# Substitutions in an antibody Fv designed against ThiS

The target is thiamine biosynthesis protein ThiS from Hyphomicrobiales.

Target sequence: MHIHVNGKALDVAAATLAALLRELEYEDGAVATALNQIFVRKSDRGKTPLKEGDAVEILAPRQGG

Starting Fv, with the heavy chain (HC) and light chain (LC) each numbered sequentially: VH: EVQLVQSGAEVKKPGESLKISCKGSGYTSPDQLIGWVRQMPGKGLEWMGIIDSVFGLPRYSPSFQGQVTISADKSISTAYLQWSSLKASDTAMYYCAREELIDEDHDVPAYWGQGTLVTVSS VL: QSVLTQPPSVSGAPGQRVTISCTGSSSNIGASDDVHWYQQLPGTAPKLLIYGNKKRLSGVPDRFSGSKSGTSASLAITGLQSEDEADYYCQSYDSGLSIHVFGGGTKLTVL

Predicted starting complex, target first:
Amino acid sequence: MHIHVNGKALDVAAATLAALLRELEYEDGAVATALNQIFVRKSDRGKTPLKEGDAVEILAPRQGG
Amino acid sequence: EVQLVQSGAEVKKPGESLKISCKGSGYTSPDQLIGWVRQMPGKGLEWMGIIDSVFGLPRYSPSFQGQVTISADKSISTAYLQWSSLKASDTAMYYCAREELIDEDHDVPAYWGQGTLVTVSS
Amino acid sequence: QSVLTQPPSVSGAPGQRVTISCTGSSSNIGASDDVHWYQQLPGTAPKLLIYGNKKRLSGVPDRFSGSKSGTSASLAITGLQSEDEADYYCQSYDSGLSIHVFGGGTKLTVL
Repeated sequence: MHIHVNGKALDVAAATLAALLRELEYEDGAVATALNQIFVRKSDRGKTPLKEGDAVEILAPRQGG
Repeated sequence: EVQLVQSGAEVKKPGESLKISCKGSGYTSPDQLIGWVRQMPGKGLEWMGIIDSVFGLPRYSPSFQGQVTISADKSISTAYLQWSSLKASDTAMYYCAREELIDEDHDVPAYWGQGTLVTVSS
Repeated sequence: QSVLTQPPSVSGAPGQRVTISCTGSSSNIGASDDVHWYQQLPGTAPKLLIYGNKKRLSGVPDRFSGSKSGTSASLAITGLQSEDEADYYCQSYDSGLSIHVFGGGTKLTVL
């Protein structure tokens, strides 16, 4: 499945936003996420499907280093 | 501790514009939604819409889509509710509320501002 | 026109038990979304009492309890006291609308 993450094109196996965070090795409690310009809260990520061409934003508001 | 302080009461005429604010403090979580709630005189609570504190992306309940603008300025931890042209039917108490992730499991509108009374009359 | 349905009023004498129902649908309460309960005293902002269907916020007396079954939820208040006189709202997240939804509110009168 081809999607964009933070503006970068990726080929990912994940079917949901929660699975995407695991595949990309993000801590789900340490990040904020949006899908196609719609904020997705942590409790909704597991039931948020991904589709071909989706645009995902992942940000760590705390200093990441 | 999380606190939400809203701008003061407003008395307006129909057709005027208005922008009210909700300033927060004590933020510690990245998954924070700030919402606006209307309470018309003698009526119940109505969720108008929400905005996140990270991306600034608003979402509206269907009956408020196109009726108001929700925005945020995260440099000053402030969310806004805005009308381009007020109607007498916009007379209400307006609350802001902030989601908090409680027990790592529950996204809950746990913290509320004191309310902003908006009166629109000729 | 609330998405969640509550009785408009309930009443009880001091020391009695009252319950306030909240009926939703498969897109909110029935979708395993949490139900939260708020108390609103006259002239004040709503205050969270119960979150996650049944969990009391710190400082809330244990005579307040919540439950959820299917597409309905309930707030119970035992040992009713005069200071419990308020409006009570249930709230859930609606996955179909992607936003929070409230009940219409219930006015509790202490006789």

All structures and binding outcomes here are predictions drawn from a modelled interface, and none is measured.

## Trial 1

The starting design, the first baseline, receives HC D52E/L57D/L101Y/D107T. HC D52 rests against target F39, HC L57 against target Q37 and I38, and HC L101 against target K42. HC D107 contacts target R41 and hydrogen-bonds to target S43.

The modelled interface deteriorates sharply. The variant cannot be placed reliably, so its contacts are unknown. Replacing a hydrophobic leucine with a charge and removing a carboxylate beside target R41 are both plausible costs.

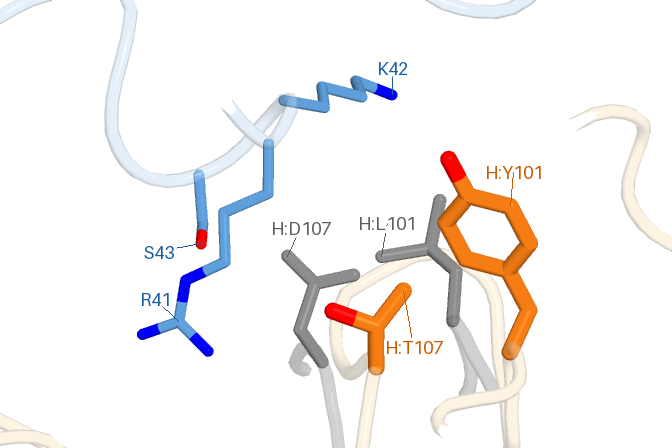
HC D107T and L101Y overlaid on the baseline pose near target R41, K42 and S43, with old side chains gray, new ones orange and target residues blue. These views use one predicted model apiece and draw its polar contacts as dashes; the discussion ignores those that don't recur across predictions.

## Trial 2

HC V54E/D107T alters a valine that lies against target A32, L59 and P61, along with the aspartate beside target R41 and S43.

A large deterioration follows, leaving no dependable binding geometry. Glutamate probably suits the valine's nonpolar surroundings poorly, although HC D107T, shared with trial 1, could also be responsible.

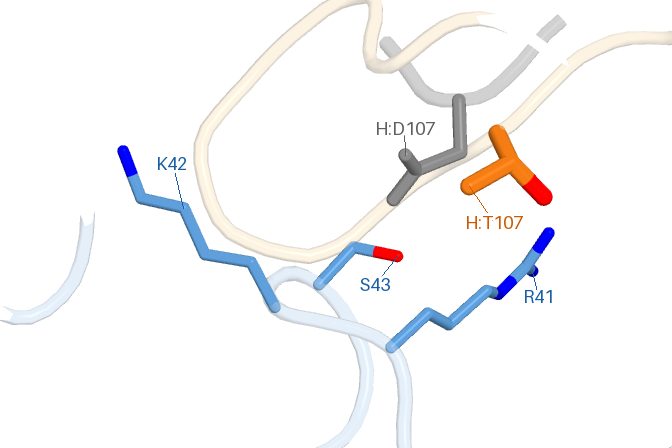
HC D107T superimposed on the baseline pose, with target R41, K42 and S43.

## Trial 3

HC P30T/V54E/F55Y is combined with LC D34P. HC P30 touches target P61, and HC V54 covers target A32, L59 and P61. HC F55 sits among target A32, T33, A34, F39, E57 and L59, while LC D34 has no consistent partner.

The modelled interface deteriorates severely, and the binding orientation is uncertain. Added polarity against a largely hydrophobic surface is a likely cause, though the new proline might also distort CDR-L1.

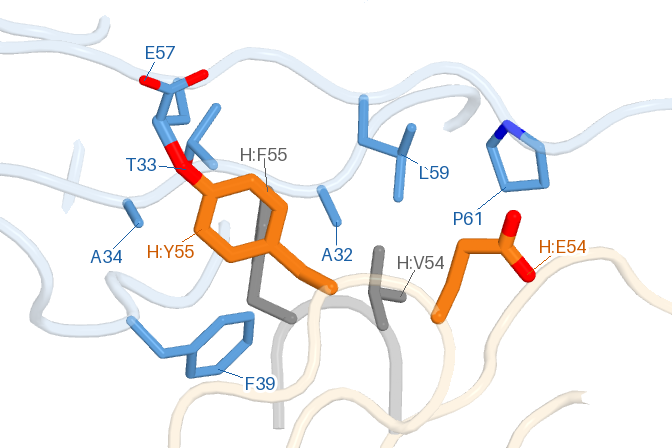
HC F55Y and V54E among target A32, F39, E57, L59 and P61.

## Trial 4

HC P58T and LC S95K replace residues in CDR-H2 and CDR-L3 that make no sustained contact with the target.

The modelled interface improves, and both substitutions enter the baseline. The contacts do not explain the gain: HC T58 does not engage the target, LC K95 brings a positive charge near target K47, and LC D33 loses its salt bridge to that lysine. Removing the proline may let CDR-H2 settle more favorably, but neither substitution is tested alone.

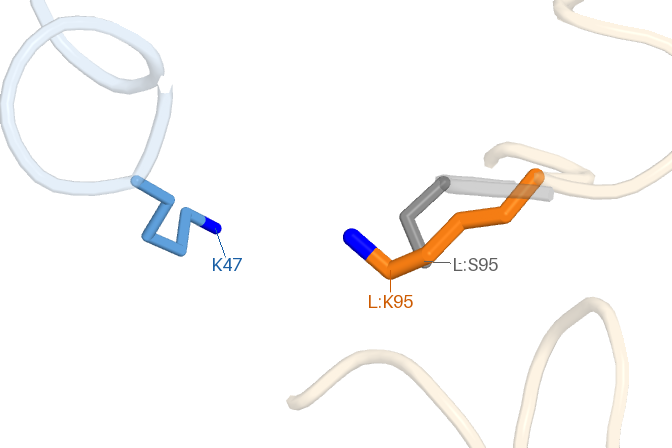
LC S95K beside target K47.

## Trial 5

The substitutions are HC E99D/H106I and LC S32D/G96S. Of the original residues, only HC E99 engages the target, through a salt bridge to target R41.

This set improves the modelled interface and is carried forward whole. The shorter HC D99 only grazes target R41, but LC D33 now bridges to target R41 and K47, despite lying near the like charge of target D44. LC D32 forms a backbone hydrogen bond with target K47, while HC I106 and LC S96 find no regular partner. The gain may come from the light chain taking over the pairing with these basic residues.

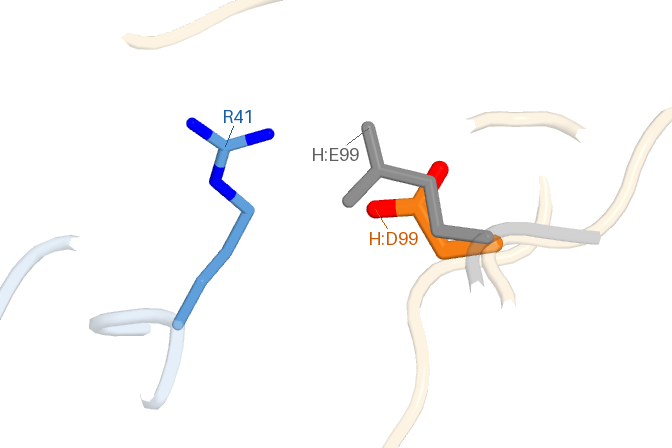
HC E99D beside target R41.

## Trial 6

HC F55Y is paired with LC D33E. The phenylalanine occupies the surface around target A34, F39 and L59, and the aspartate pairs with target R41 and K47.

Although both changes are conservative, the modelled interface deteriorates greatly, and no trustworthy pose emerges. The tyrosine hydroxyl may be hard to bury, or the longer glutamate may misplace its charge.

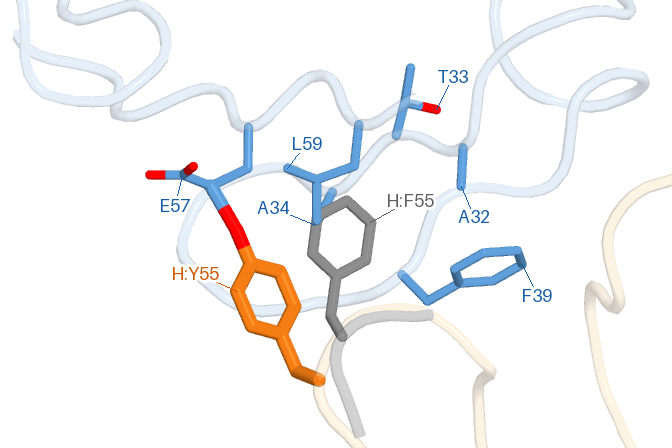
HC F55Y with target A32, T33, A34, F39, E57 and L59.

## Trial 7

HC F55D/L57I/R59H accompanies LC Y93H. Beside the broad contact made by HC F55, HC L57 meets target Q37 and I38, and HC R59 brushes target I38. LC Y93 lies against target R41.

The result is a steep deterioration, with the complex too uncertain to assign contacts. Exchanging a large hydrophobic ring for a small acid at HC 55 seems the likeliest cause, though the other changes may contribute.

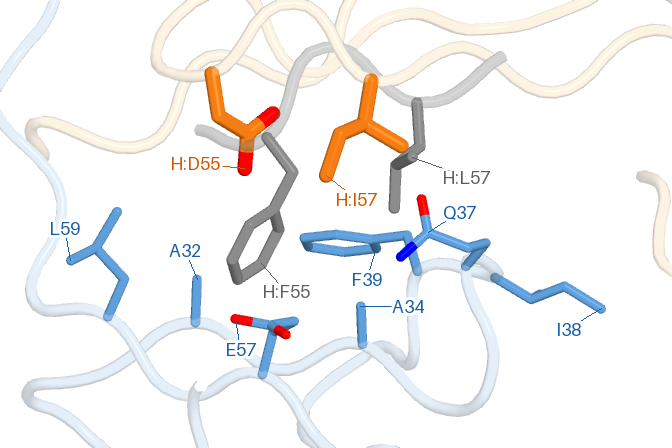
HC F55D and L57I overlaid on the baseline pose near target A34, Q37, I38, F39 and L59.

## Trial 8

This trial makes HC D31M and LC H100Q. HC D31, which initially paired with target R45 and the backbone of target K42, rests on target A32 in the current baseline. LC H100 lightly contacts target R41.

The modelled interface is essentially unchanged, and the baseline stays. HC M31 spreads across target A30, V31, A32 and P61, while LC Q100 remains peripheral. HC D107 gains a backbone hydrogen bond with target R41, but LC D33 loses its bridge to that arginine and LC K95 no longer rests on target K47. These gains and losses may cancel.

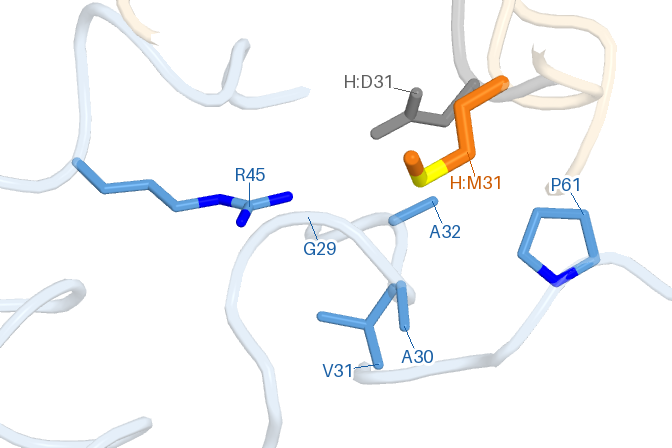
HC D31M near target A30, V31, A32, R45 and P61.

## Trial 9

HC V54I/L57E/D107K is joined by LC S98R. HC V54 and L57 supply aliphatic contacts around target L59 and I38, respectively, and LC S98 skims target I38. HC D107 lies against target R41 and hydrogen-bonds to the side chain and backbone of target S43.

The modelled interface deteriorates drastically, without a credible docked arrangement. Lysine at HC 107 would plausibly repel target R41 and forfeit the serine hydrogen bonds, while an acid at HC 57 may suit target I38 poorly.

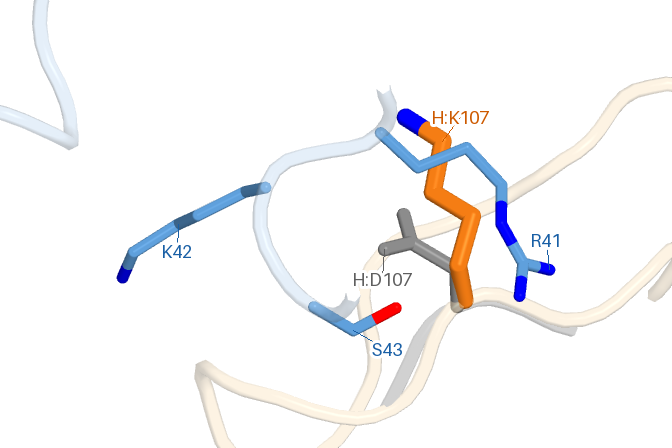
HC D107K superimposed on the baseline pose beside target R41, K42 and S43.

## Trial 10

HC Y27H/D31W/D105Y is tested with LC D32L. HC Y27 has no stable target contact, HC D31 touches target A32, and HC D105 grazes target S43. LC D32 makes a backbone hydrogen bond with target K47.

The modelled interface holds level, so the baseline is retained. HC W31 reaches target A32 and F39, while HC Y105 and LC L32 make only glancing contacts. Target K47 loses its bridge to LC D33 and its packing with LC K95. Added aromatic contact may offset the looser hold on this lysine.

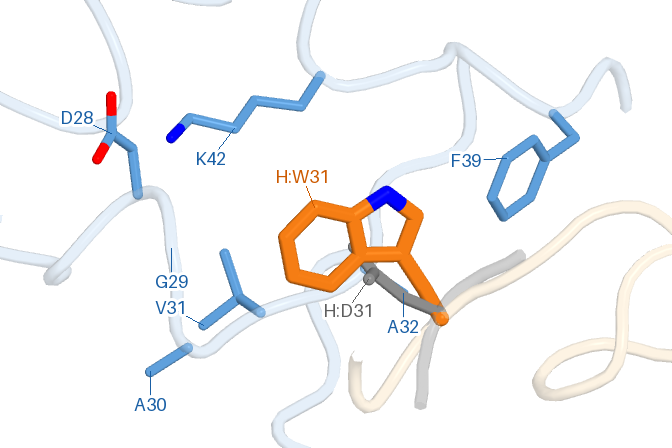
HC D31W near target V31, A32, F39 and K42.

## Trial 11

In HC D31Y/V54I/L57F/D105G, the replaced aspartates lie at target A32 and S43, respectively. The valine contacts target A32, L59 and P61, and the leucine target Q37 and I38.

Here the modelled interface deteriorates. HC Y31 covers target V31 and A32, and HC G105 remains marginal. HC I54 loses target P61, HC F57 trades target I38 for A34, and LC D33 loses its bridge to target K47. The bulkier CDR-H2 residues may disturb a close fit.

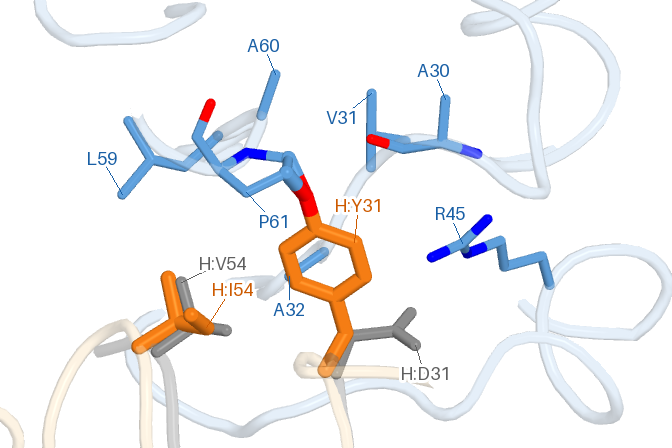
HC D31Y and V54I with target V31, A32, L59 and P61.

## Trial 12

HC P30E/V54I/D99E/L101F changes the proline and valine that share target P61, the aspartate just reaching target R41, and the leucine against target K42.

The combination causes the modelled interface to deteriorate. HC E99 recovers its salt bridge, HC I54 keeps the valine's partners, and HC F101 touches target K42 and S43. Target K42 gains bonds to HC D31 and D107 but loses one to HC E104. HC E30 only skims target P61 through G64, so lost proline packing may outweigh the new polar contacts, though the cause is unresolved.

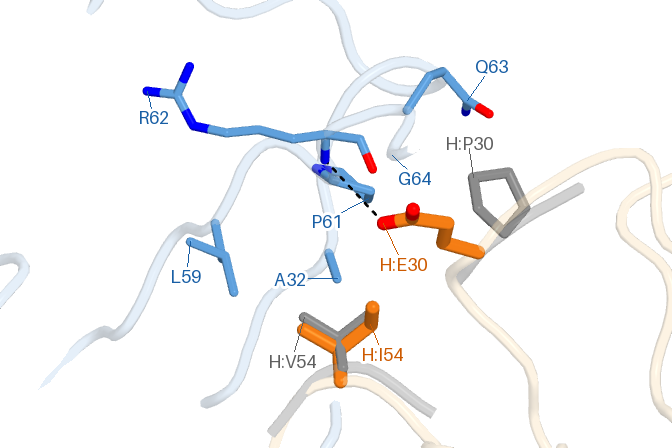
HC V54I and P30E near target A32, L59 and P61 through G64.

## Trial 13

HC F55Y/R59W replaces the ring seated between target A32, F39 and L59 and an arginine at the edge of target I38.

The modelled interface deteriorates heavily, and the variant's placement is unreliable. Because the arginine contributes little direct contact, suspicion falls on the added hydroxyl, although tryptophan could create its own clash.

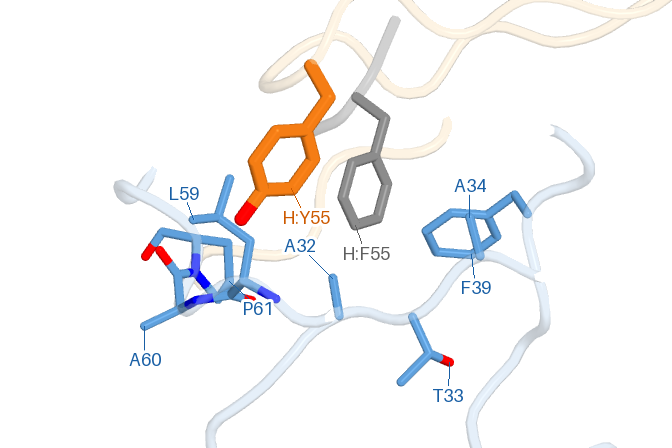
HC F55Y overlaid on the baseline pose among target A32, T33, A34, F39 and L59.

## Trial 14

HC F55Y now comes with LC Y93N, changing the aromatic residues against target F39 and R41, respectively.

Again the deterioration is large, and no contacts can be assigned with confidence. HC F55Y has now fared badly with varied partners, suggesting that its site disfavors a hydroxyl. Losing the LC Y93 ring may add to the cost.

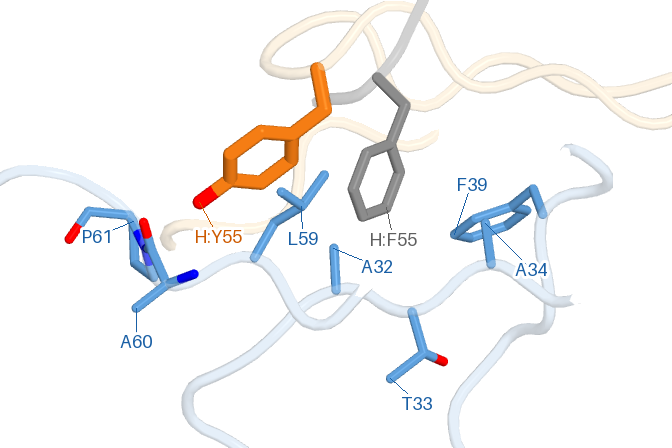
HC F55Y with target A32, A34, F39, L59 and P61.

## Trial 15

HC D31F and LC K95E are introduced together. HC D31 touches target A32. LC K95 bridges to target D44 and lies against target K47, close to the positive charges of both that lysine and target R41.

Little changes in the quality of the modelled interface, and neither substitution is kept. HC F31 covers target A30, V31, A32 and P61, and LC E95 bridges to target K47, while LC D33 loses its bridge to target R41. The mixed charges nearby may let LC 95 accommodate either sign.

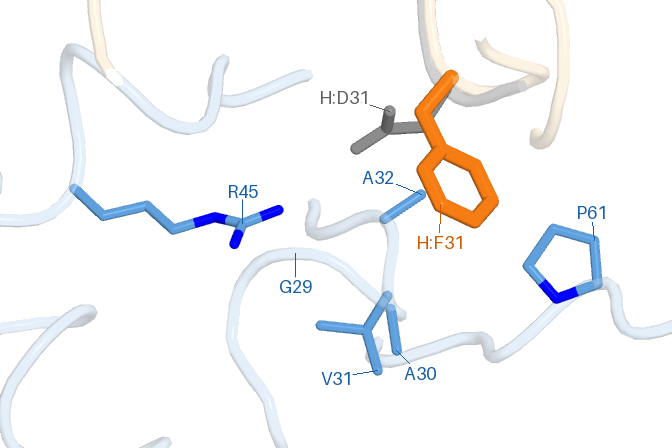
HC D31F near target A30, V31, A32, R45 and P61.

## Trial 16

HC D107S is combined with LC D33E/Y93D/L97Q. HC D107, LC D33 and LC Y93 all meet target R41, with the aspartates also bonding to target S43 and K47, respectively. LC L97 has no persistent contact.

The modelled interface deteriorates sharply. HC S107 still touches target R41 but loses the hydrogen bonds to target S43, and LC E33 bridges only to target K47. LC D93 pairs with target R41 but approaches the like charge of target D44, while LC Q97 stays unengaged. Target K47 also loses its hydrogen bond with LC D32 and packing with LC K95. The new salt bridge apparently cannot replace this network.

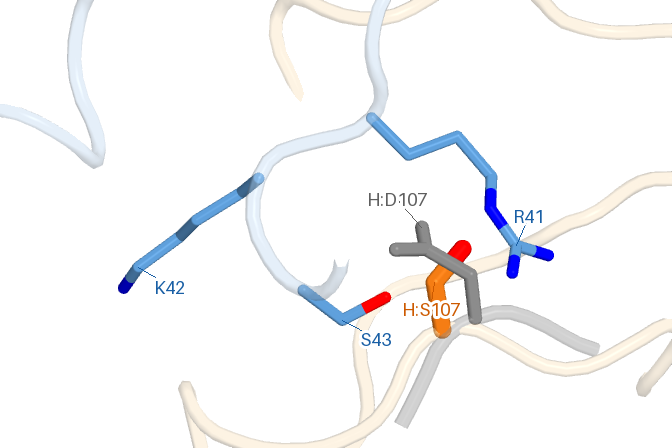
HC D107S beside target R41, K42 and S43.

## Trial 17

HC D105S and LC H100D alter residues that lightly touch target S43 and R41, respectively.

The modelled interface deteriorates. HC S105 remains peripheral, and LC D100 forms a salt bridge to target R41. However, that arginine loses its bridge to LC D33 and its packing with LC Y93, and LC D32 loses its hydrogen bond to target K47. The added acid may draw the arginine away from better partners.

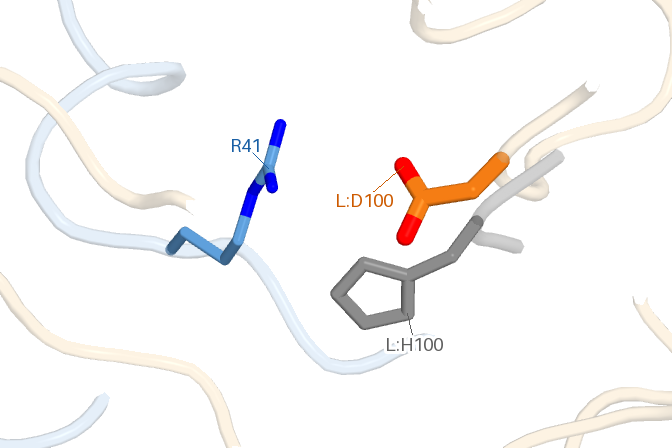
LC H100D beside target R41.

## Final design and what the predictions favor

The best design is the baseline established in trial 5, carrying HC P58T/E99D/H106I and LC S32D/S95K/G96S. Its interface is confidently modelled and greatly improved over the start.

Final sequence: VH: EVQLVQSGAEVKKPGESLKISCKGSGYTSPDQLIGWVRQMPGKGLEWMGIIDSVFGLTRYSPSFQGQVTISADKSISTAYLQWSSLKASDTAMYYCARDELIDEDIDVPAYWGQGTLVTVSS VL: QSVLTQPPSVSGAPGQRVTISCTGSSSNIGADDDVHWYQQLPGTAPKLLIYGNKKRLSGVPDRFSGSKSGTSASLAITGLQSEDEADYYCQSYDKSLSIHVFGGGTKLTVL

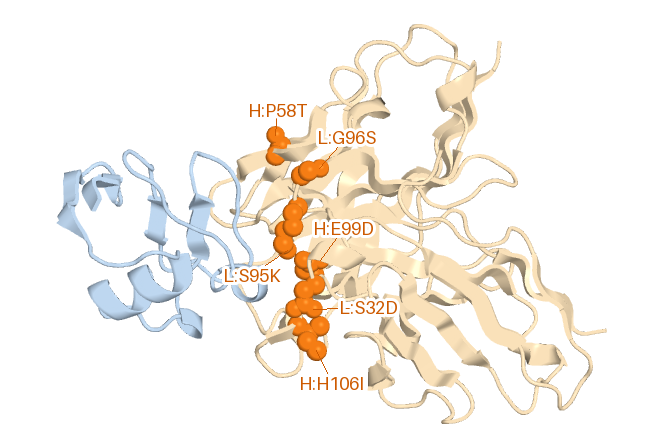
The final complex, with the target pale blue, the binder pale orange and side chains that differ from the start shown as orange spheres.

The predictions favor closely fitted hydrophobic residues over target A32, I38, F39, L59 and P61: phenylalanine at HC 55, valine at HC 54, leucine at HC 57 and proline at HC 30, supported by HC L33 and D52 against target F39. Along target R41 to K47, they favor aspartate at HC 107 for hydrogen bonds to target S43, aspartate at LC 33 between target R41 and K47, tyrosine at LC 93 against target R41, and leucine at HC 101 against target K42. HC 31 appears to tolerate large hydrophobic residues, and LC 95 either charge, without clear benefit.

Because every trial combines substitutions, these preferences are inferences. Within that limit, the predictions argue against a hydroxyl or charge at HC 55, acids or extra bulk at HC 54 and 57, replacement of HC D107, and new salt bridges to target R41 that displace its existing partners.